# Tuning a minibinder against a Chloroflexota RNA-binding protein

The target is an RNA-binding protein, or possibly one domain of it, from an unclassified Chloroflexota bacterium.

Target sequence: MPLRDDLASLDAWGFAFPGPLRDELTALALAGVKTTTAGLFAEMEADGEALPAPGVREILLDTDQRPVAVIETVGCRVVRLADVDDRHAIDEGEGYANAAAFRASHERFWNGYIDDLRRRLGADFAIDDDTLVVLQRFRVVERLEPD

Starting 73-residue minibinder: MKRSRYEERLNKAFRLALENGDPEAAERIKRAHREISERYEGSSPEEEFDAEEAERIRELLYALADNRRFPRI

In silico complex, binder last:
């Protein structure tokens, strides 16, 4: 499946793990309902990823690793989990009323693979107030047709 | 895109495949590195792959994207 030359240099990733959650988050992003996303800073560092700067474009992948969108970073910041604001939480598009609802959901997600996190990041790794999270705001600048 | 950029991405994918215990992915990437080295021996890493090779490398990188362990929600 040939990819357009102007997209060839872009990094690519998908939400969450492949499966129903990725499908849901992908649909929310394509609908324009989800304009923010969050991840663990420690995982970003372990993968050797840099914070995307404003204006950086990336390819969004679906569960089958097919490109479905070009997204552009509007802004990106690292905060303590305890300091995530309501606006970010609401803009994740999943119906969170506030940062507390966001936090409960994200703690459930990360604790779902906490043994893997500890194996990779250290036995002391924990999800708590001081856990650093990467908050990324983005916009979908182009939808890509699956073949 | 320059071959050196694709090679950097393959190196990262290889490291992540090893760290995440995906030996099949690691072997696919090692094979890709060997083929590139043999095909482009003596040429500058600043040159580009031809279109067919670039497409093949991109498809490999996309197929292996989930060896990254930085899920964003």
């Amino acid at each position: 499946m040939p990819l357009r030359d102007d997209l060839a240099s872009l990094d690519a990733w998908g939400f969450a793990f492949p499966g129903p959650l990725r499908d849901e988050l992908t649909a929310l992003a394509l609908a324009g309902v989800k304009t923010t996303t969050a991840g663990l800073f420690a995982e970003m560092e372990a993968d050797g990823e840099a914070l995307p700067a404003p204006g950086v474009r990336e390819i969004l992948l679906d569960t089958d690793q097919r490109p479905v969108a070009v997204i552009e970073t509007v802004g990106c910041r690292v905060v303590r989990l305890a300091d995530v604001d309501d606006r970010h939480a609401i803009d994740e598009g999943e119906g969170y009323a506030n940062a507390a609802a966001f936090r409960a959901s994200h703690e459930r997600f990360w604790n779902g693979y906490i043994d893997d996190l500890r194996r990779r990041l250290g036995a002391d790794f924990a999800i708590d107030d001081d856990t650093l999270v990467v908050l990324q705001r983005f916009r979908v600048v182009e939808r890509l047709e699956p073949d | 895109m320059k071959r050196s950029r694709y090679e950097e991405r393959l190196n990262k994918a290889f490291r992540l495949a090893l760290e995440n215990g995906d030996p099949e992915a690691a072997e696919r990437i090692k094979r890709a590195h060997r083929e590139i080295s043999e095909r482009y021996e003596g040429s500058s890493p600043e040159e580009e792959f031809d279109a067919e090779e670039a497409e093949r490398i991109r498809e490999l990188l996309y197929a292996l994207a989930d060896n990254r362990r930085f899920p964003r929600i």

The target's site includes an N-terminal stretch from Leu3 to Ala12, an acidic patch at Asp47 and Glu49, and a largely nonpolar surface around Phe17, Met44 and Phe109. The binder meets it with helices 1 and 3 and a C-terminal tail, Arg68 to Ile73. All structures and outcomes here are model predictions, and experiments might show something different.

Each round alters the parent, the best design so far. Target residues are always marked as such; all others are the binder's.

## Helix 3 and the adjoining tail

Round 1 makes N20Y, E55L, R58V and D66T, and predicted binding is weaker. In the parent, Asp66 of helix 3 forms a salt bridge with target Arg22 and a hydrogen bond with target Gln65. Threonine lacks the charge, a plausible cost, but the variant cannot be placed reliably on the target.

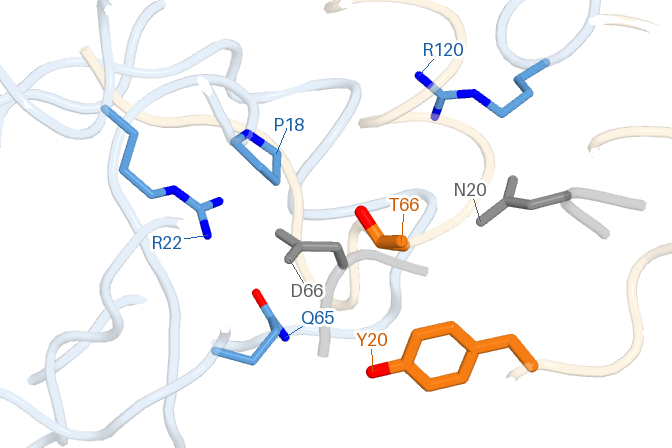
D66T and N20Y near target Pro18, Arg22, Gln65 and Arg120, with old side chains gray, new ones orange and target residues blue. The close-ups each come from a single predicted structure, whose polar contacts are dashed; the discussion ignores those that don't recur across predictions.

With R15H, E59Y, F70L and R72A, round 2 ranks far worse. No dependable pose emerges. The parent's tail sets Phe70 against target Met44 and Val134, while Arg72 lies along target Trp13 and hydrogen-bonds to target Gln136. Shrinking both probably removes much of that fit.

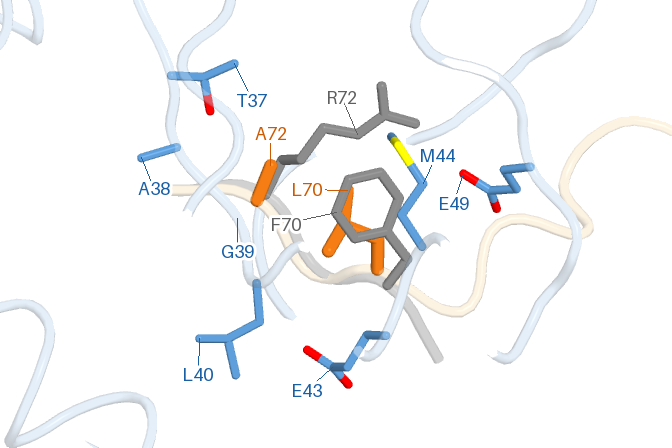
R72A and F70L beside target Thr37, Ala38, Glu43 and Met44.

Round 3 combines L16H, R58Y and R69K, and computed binding goes down. In the tail, Arg69 pairs with target Asp116, whereas Lys69 pairs with target Glu49. Some contacts with the target's N-terminal stretch also disappear. Keeping a charge does not guarantee keeping its partner.

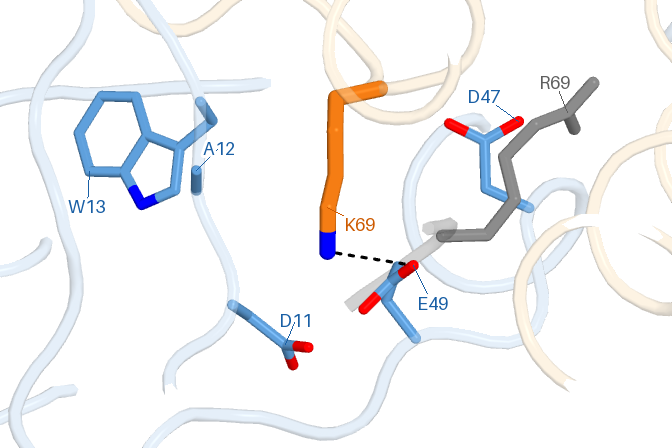
R69K near target Asp47 and Glu49, with the old binder laid onto the new pose.

Y6L, R9K, D66S and F70R make round 4 a poorer predicted binder. Lys9 gains a salt bridge to target Asp11, and Arg70 one to target Asp47. However, position 70 loses target Gly39 and Val134, and Ser66 holds target Arg22 by hydrogen bonds alone. These losses may outweigh the new ion pairs.

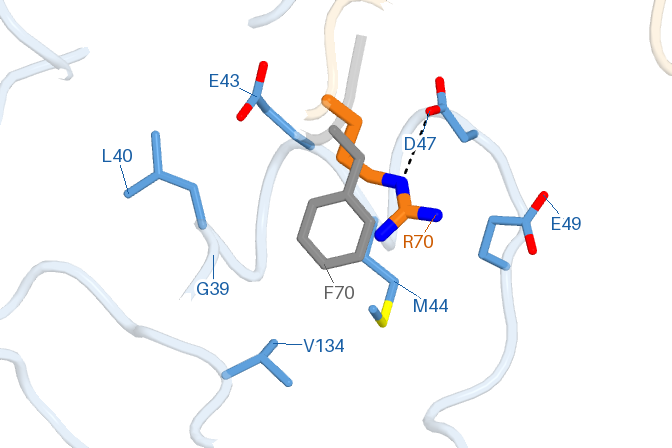
F70R among target Gly39, Met44, Asp47 and Val134.

In round 5, the set K12E, E55D and R58K is computed to be unfavorable. The helix 3 substitutions conserve charge, but K12E reverses it on helix 1, where Lys12 pairs with target Glu49. Repulsion from the acidic patch is a reasonable guess, though the pose is uncertain.

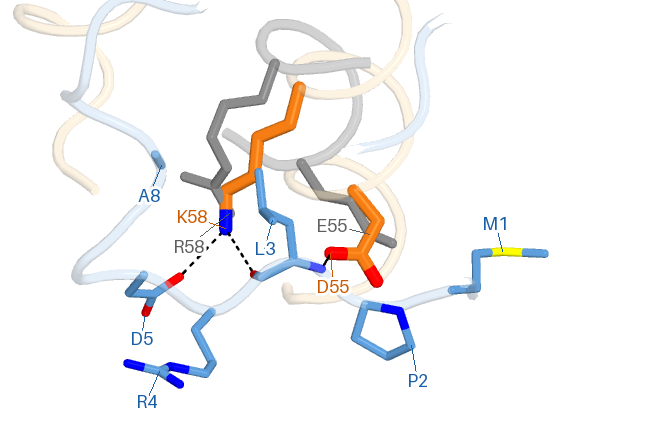
R58K and E55D beside target Pro2, Leu3 and Ala8.

Round 6, with K12I, E19R, R68G and F70Y, ranks worse. Ile12 and Gly68 give up salt bridges to target Glu49, and Gly68 also the one to target Asp11. Tyr70 retains much of the ring's packing but loses target Val134. The binder shifts, separating Arg69 from target Asp116.

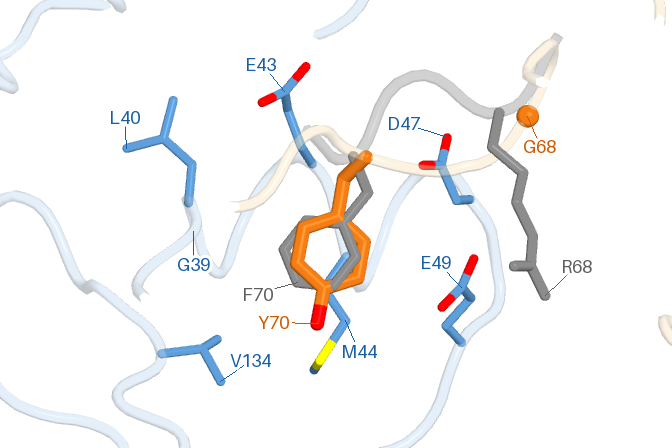
F70Y and R68G near target Met44, Asp47, Glu49 and Val134.

Round 7 tries M1Y and R58L; predicted binding is about unchanged, so the parent stays. Tyr1 rests on target Leu3 and Ala8 instead of target Ser9, and Leu58 covers target Ala8 as arginine does. Lost contacts nearby, including Tyr62 with target Leu3, may offset any gain.

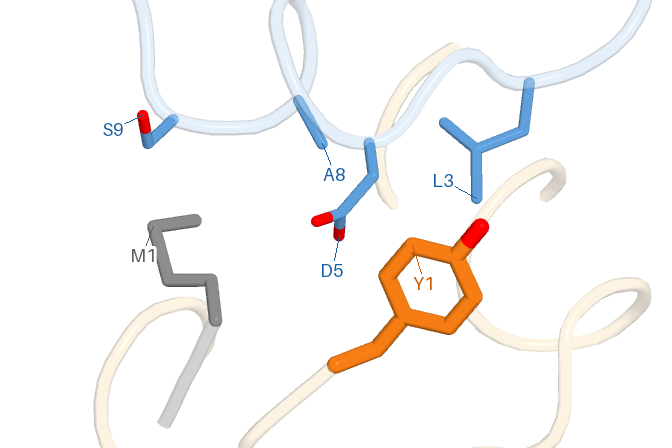
M1Y beside target Leu3, Ala8 and Ser9.

Y62H, D66H and F70Y follow in round 8, and computed binding goes down. The parent's Tyr62 sits on a nonpolar patch of target Leu3, Ala12, Leu61 and Pro67, which probably suits the smaller, more polar histidine less. The charge facing target Arg22 goes too. With no trustworthy pose, the causes remain open.

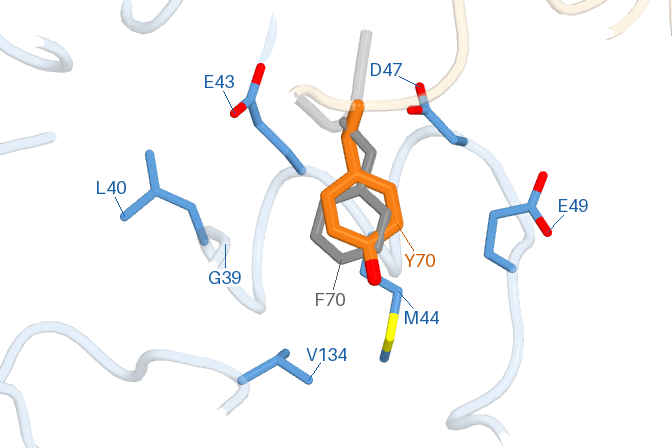
F70Y among target Gly39, Glu43, Met44 and Val134.

Round 9 introduces K12Y, E55F, P71M and I73Q, giving a far poorer predicted binder. Its placement is unresolved. In the parent, Pro71 lies against target Phe17 and Phe109, and Ile73 against target Leu25, His106 and Phe109. Losing proline's rigidity and making the tip polar could each unseat the tail.

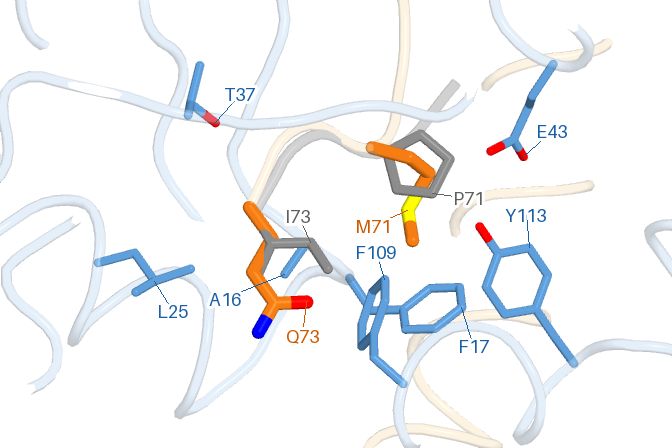
I73Q and P71M near target Phe17, Leu25 and Phe109.

## The helices along the target's N-terminal stretch and acidic patch

Round 10 pairs R9K with R58L, and predicted binding is stronger. Lys9 keeps a hydrogen bond to the backbone of target Ser9 and adds a salt bridge to target Asp11, while Leu58 stays on target Ala8. Since R58L brings no gain alongside M1Y, lysine is the likelier contributor, perhaps masked in round 4 by its companions. Both substitutions carry forward.

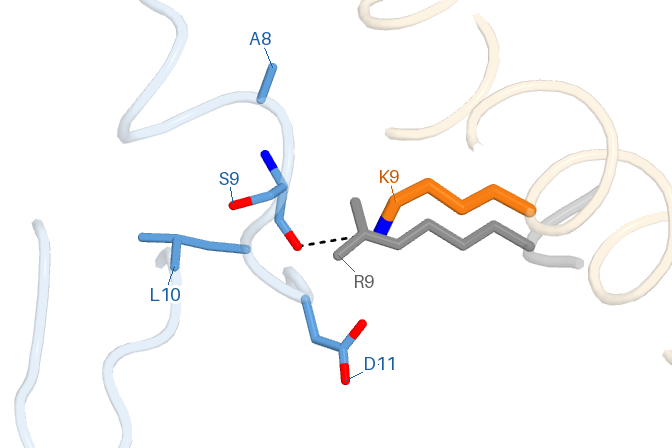
R9K beside target Ala8, Ser9 and Asp11.

With L16Y, E53L and E55R in round 11, computed binding goes up. Leu16 only leans on target Asp47; Tyr16 also hydrogen-bonds to that residue's backbone and to target Glu49, so a ring with a hydroxyl seems suited to this patch. Arg55 reaches target Leu3, and Leu53 makes no lasting contact. All three join the parent.

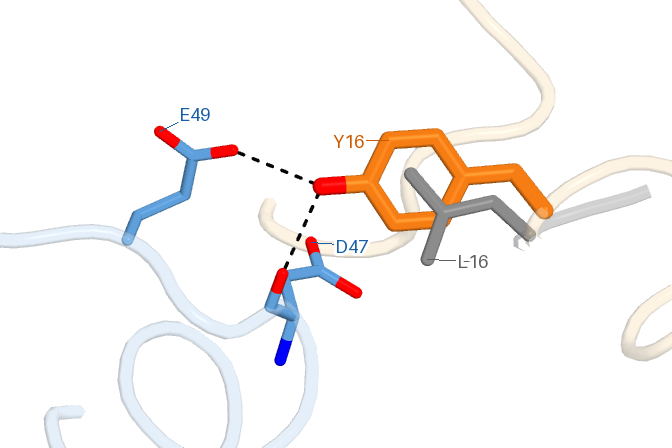
L16Y beside target Asp47 and Glu49.

Round 12 makes R5L, A51D and R69T and ranks worse. Leu5 and Asp51 settle against target Ser9 and Leu3, respectively, but the short, neutral Thr69 loses the salt bridge to target Asp116 and merely grazes target Asp47. That loss echoes round 3 and may dominate.

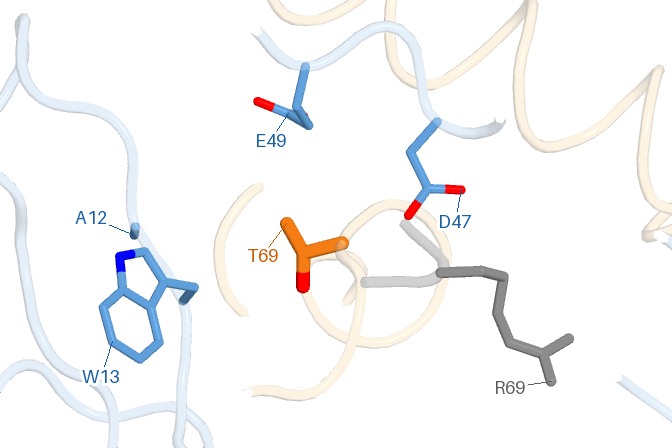
R69T near target Asp47 and Glu49, with the old binder overlaid on the new pose.

S37V, P45S and R55E leave round 13 with far weaker predicted binding. Glu55 trades packing on target Leu3 for a hydrogen bond to the backbone of target Met1. Lys9 loses its bridge to target Asp11, and Arg72 its packing on target Ala38. These shifts hardly explain so large a drop; positions 37 and 45, off the interface, might act through the fold.

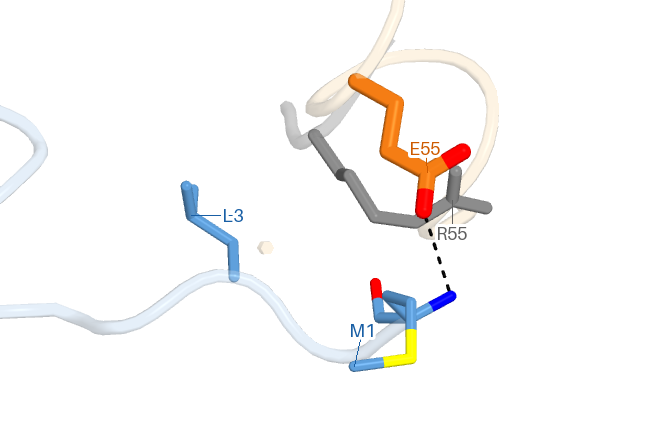
R55E beside target Met1 and Leu3.

## The middle of the tail

Round 14 tests R69F and R72Y, a pair computed to be strongly unfavorable. No reliable complex forms in the model. Phenylalanine cannot form an ion pair with target Asp116, and a rigid tyrosine may not follow Arg72's path past target Trp13 and Thr37 to target Gln136.

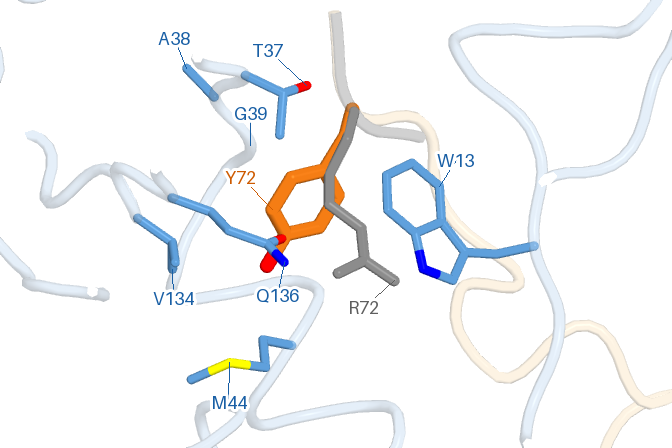
R72Y among target Trp13, Thr37 and Gln136.

Round 15 carries K12L, Y16E, A65L and R72M, and computed binding goes down sharply. The pose is again uncertain. Methionine is long but lacks the polar tip that Arg72 offers target Gln136. Helix 1 also loses both side chains bonding to target Glu49 and presents an acid there instead.

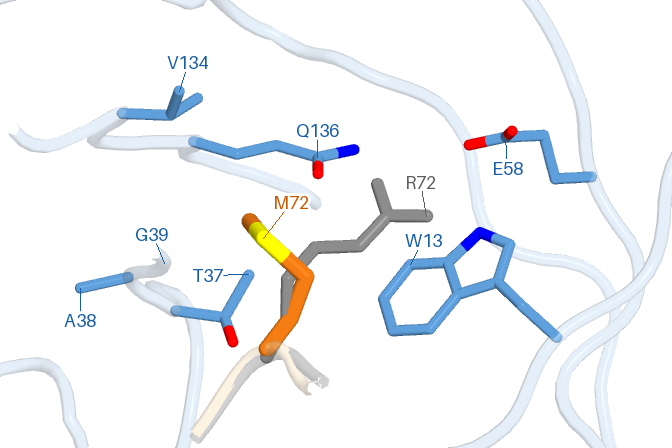
R72M near target Trp13, Glu58 and Gln136.

After H33L, R56K and F70G, round 16 ranks far worse. Positions 33 and 56 stay clear of the target. Gly70 makes a backbone hydrogen bond to target Asp47 but abandons target Gly39, Glu43, Met44 and Val134, and the salt bridges of Lys12 and Arg69 also break. The missing ring and a looser backbone are the likely causes.

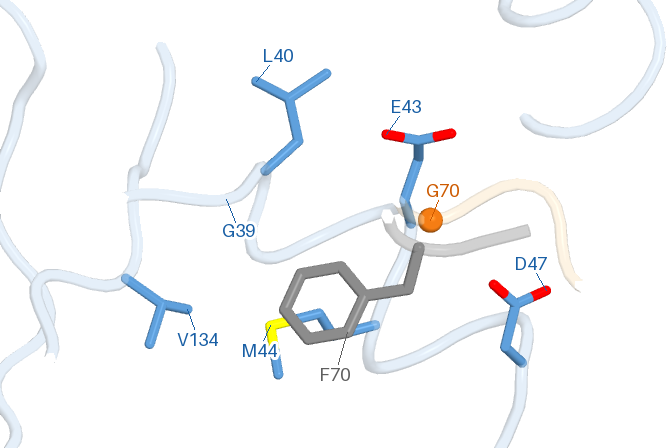
F70G among target Gly39, Glu43, Met44 and Val134.

## Helix 1 and the surrounding scaffold

Round 17 brings R5M, H33L and N67L and yields a better predicted binder. Arg5 only brushes target Ser9, whereas Met5 packs against target Ala8 and Ser9, small residues that a flexible nonpolar chain can cover. Leu33 and Leu67 have no persistent target contact, so Met5 is the most visible explanation, though not an isolated one. All three are kept.

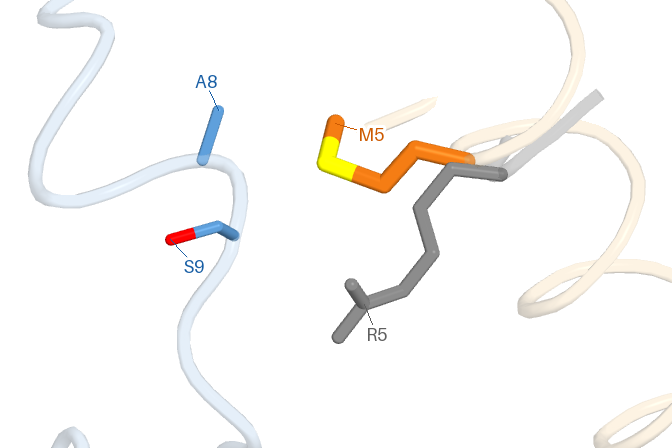
R5M beside target Ala8 and Ser9.

In round 18, Y6F, N20R, F49L and D50T are together computed to be favorable, and the variant becomes the parent. Tyr6 skims target Leu3 and Ala8, but none of the new residues touches the target consistently. The contacts do not explain this gain.

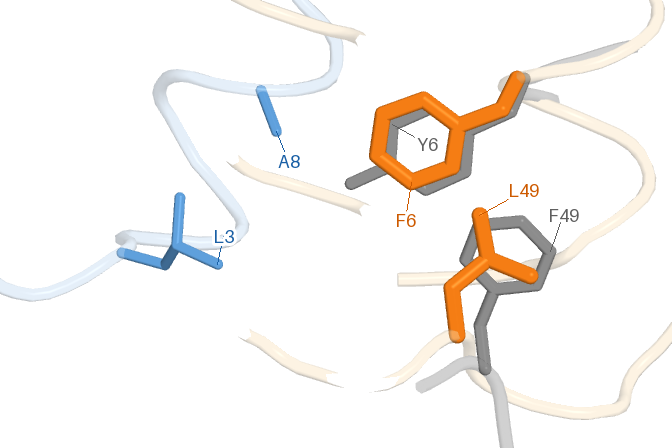
Y6F and F49L, with target Leu3 and Ala8.

Round 19 makes K9L, Y16I, A54E and Y62L, and predicted binding is far weaker. There is no convincing pose. Leu9 and Ile16 cannot supply the polar bonds to target Asp11 and Glu49, and Leu62 probably covers less of target Ala12, Ile59, Leu61 and Pro67 than tyrosine does.

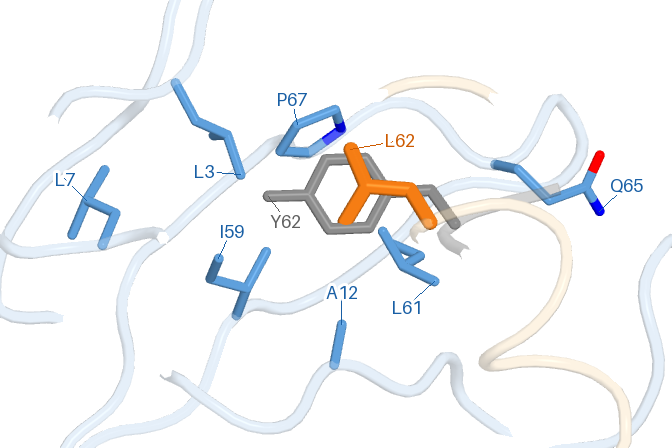
Y62L near target Ala12, Ile59, Leu61 and Pro67.

## The whole interface

The best design comes from round 18 and ranks far better than the start, with a confidently predicted interface. It carries R5M, Y6F, R9K, L16Y, N20R, H33L, F49L, D50T, E53L, E55R, R58L and N67L.

Final sequence: MKRSMFEEKLNKAFRYALERGDPEAAERIKRALREISERYEGSSPEEELTAELARRILELLYALADLRRFPRI

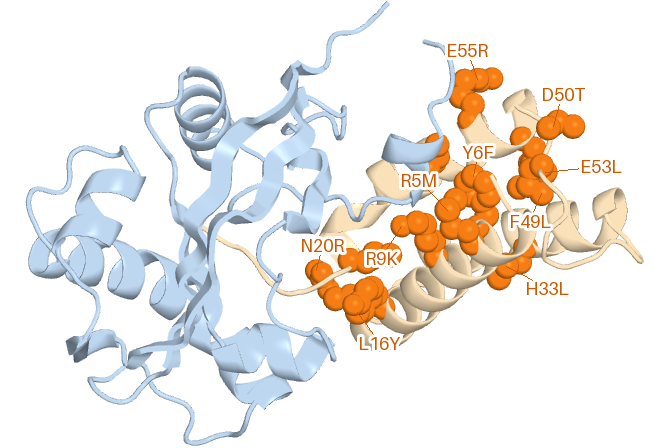
The final complex, with the target pale blue, the binder pale orange and side chains that differ from the start as orange spheres.

Because substitutions always come in groups, preferences at single positions are inferences. The predictions favor an intact tail: Phe70 on target Met44 and Val134, nonpolar Pro71 and Ile73 around target Phe109, Arg69 paired with target Asp116, and Arg72 reaching target Gln136. Backbone hydrogen bonds to target Ala16 and Ala38 hold this segment in place.

On helix 3, they favor a large aromatic at 62 over target Leu61 and an acid at 66 facing target Arg22. On helix 1, they favor lysines at 9 and 12 for target Asp11 and Glu49, and tyrosine at 16 for the acidic patch. Nonpolar Met5 and Leu58 suit the edge at target Ala8.

They disfavor acids facing the acidic patch, replacements for Phe70 or Arg72, and loss of the established salt bridges. Even conservative tail substitutions, such as R69K and F70Y, appear only in designs that rank worse.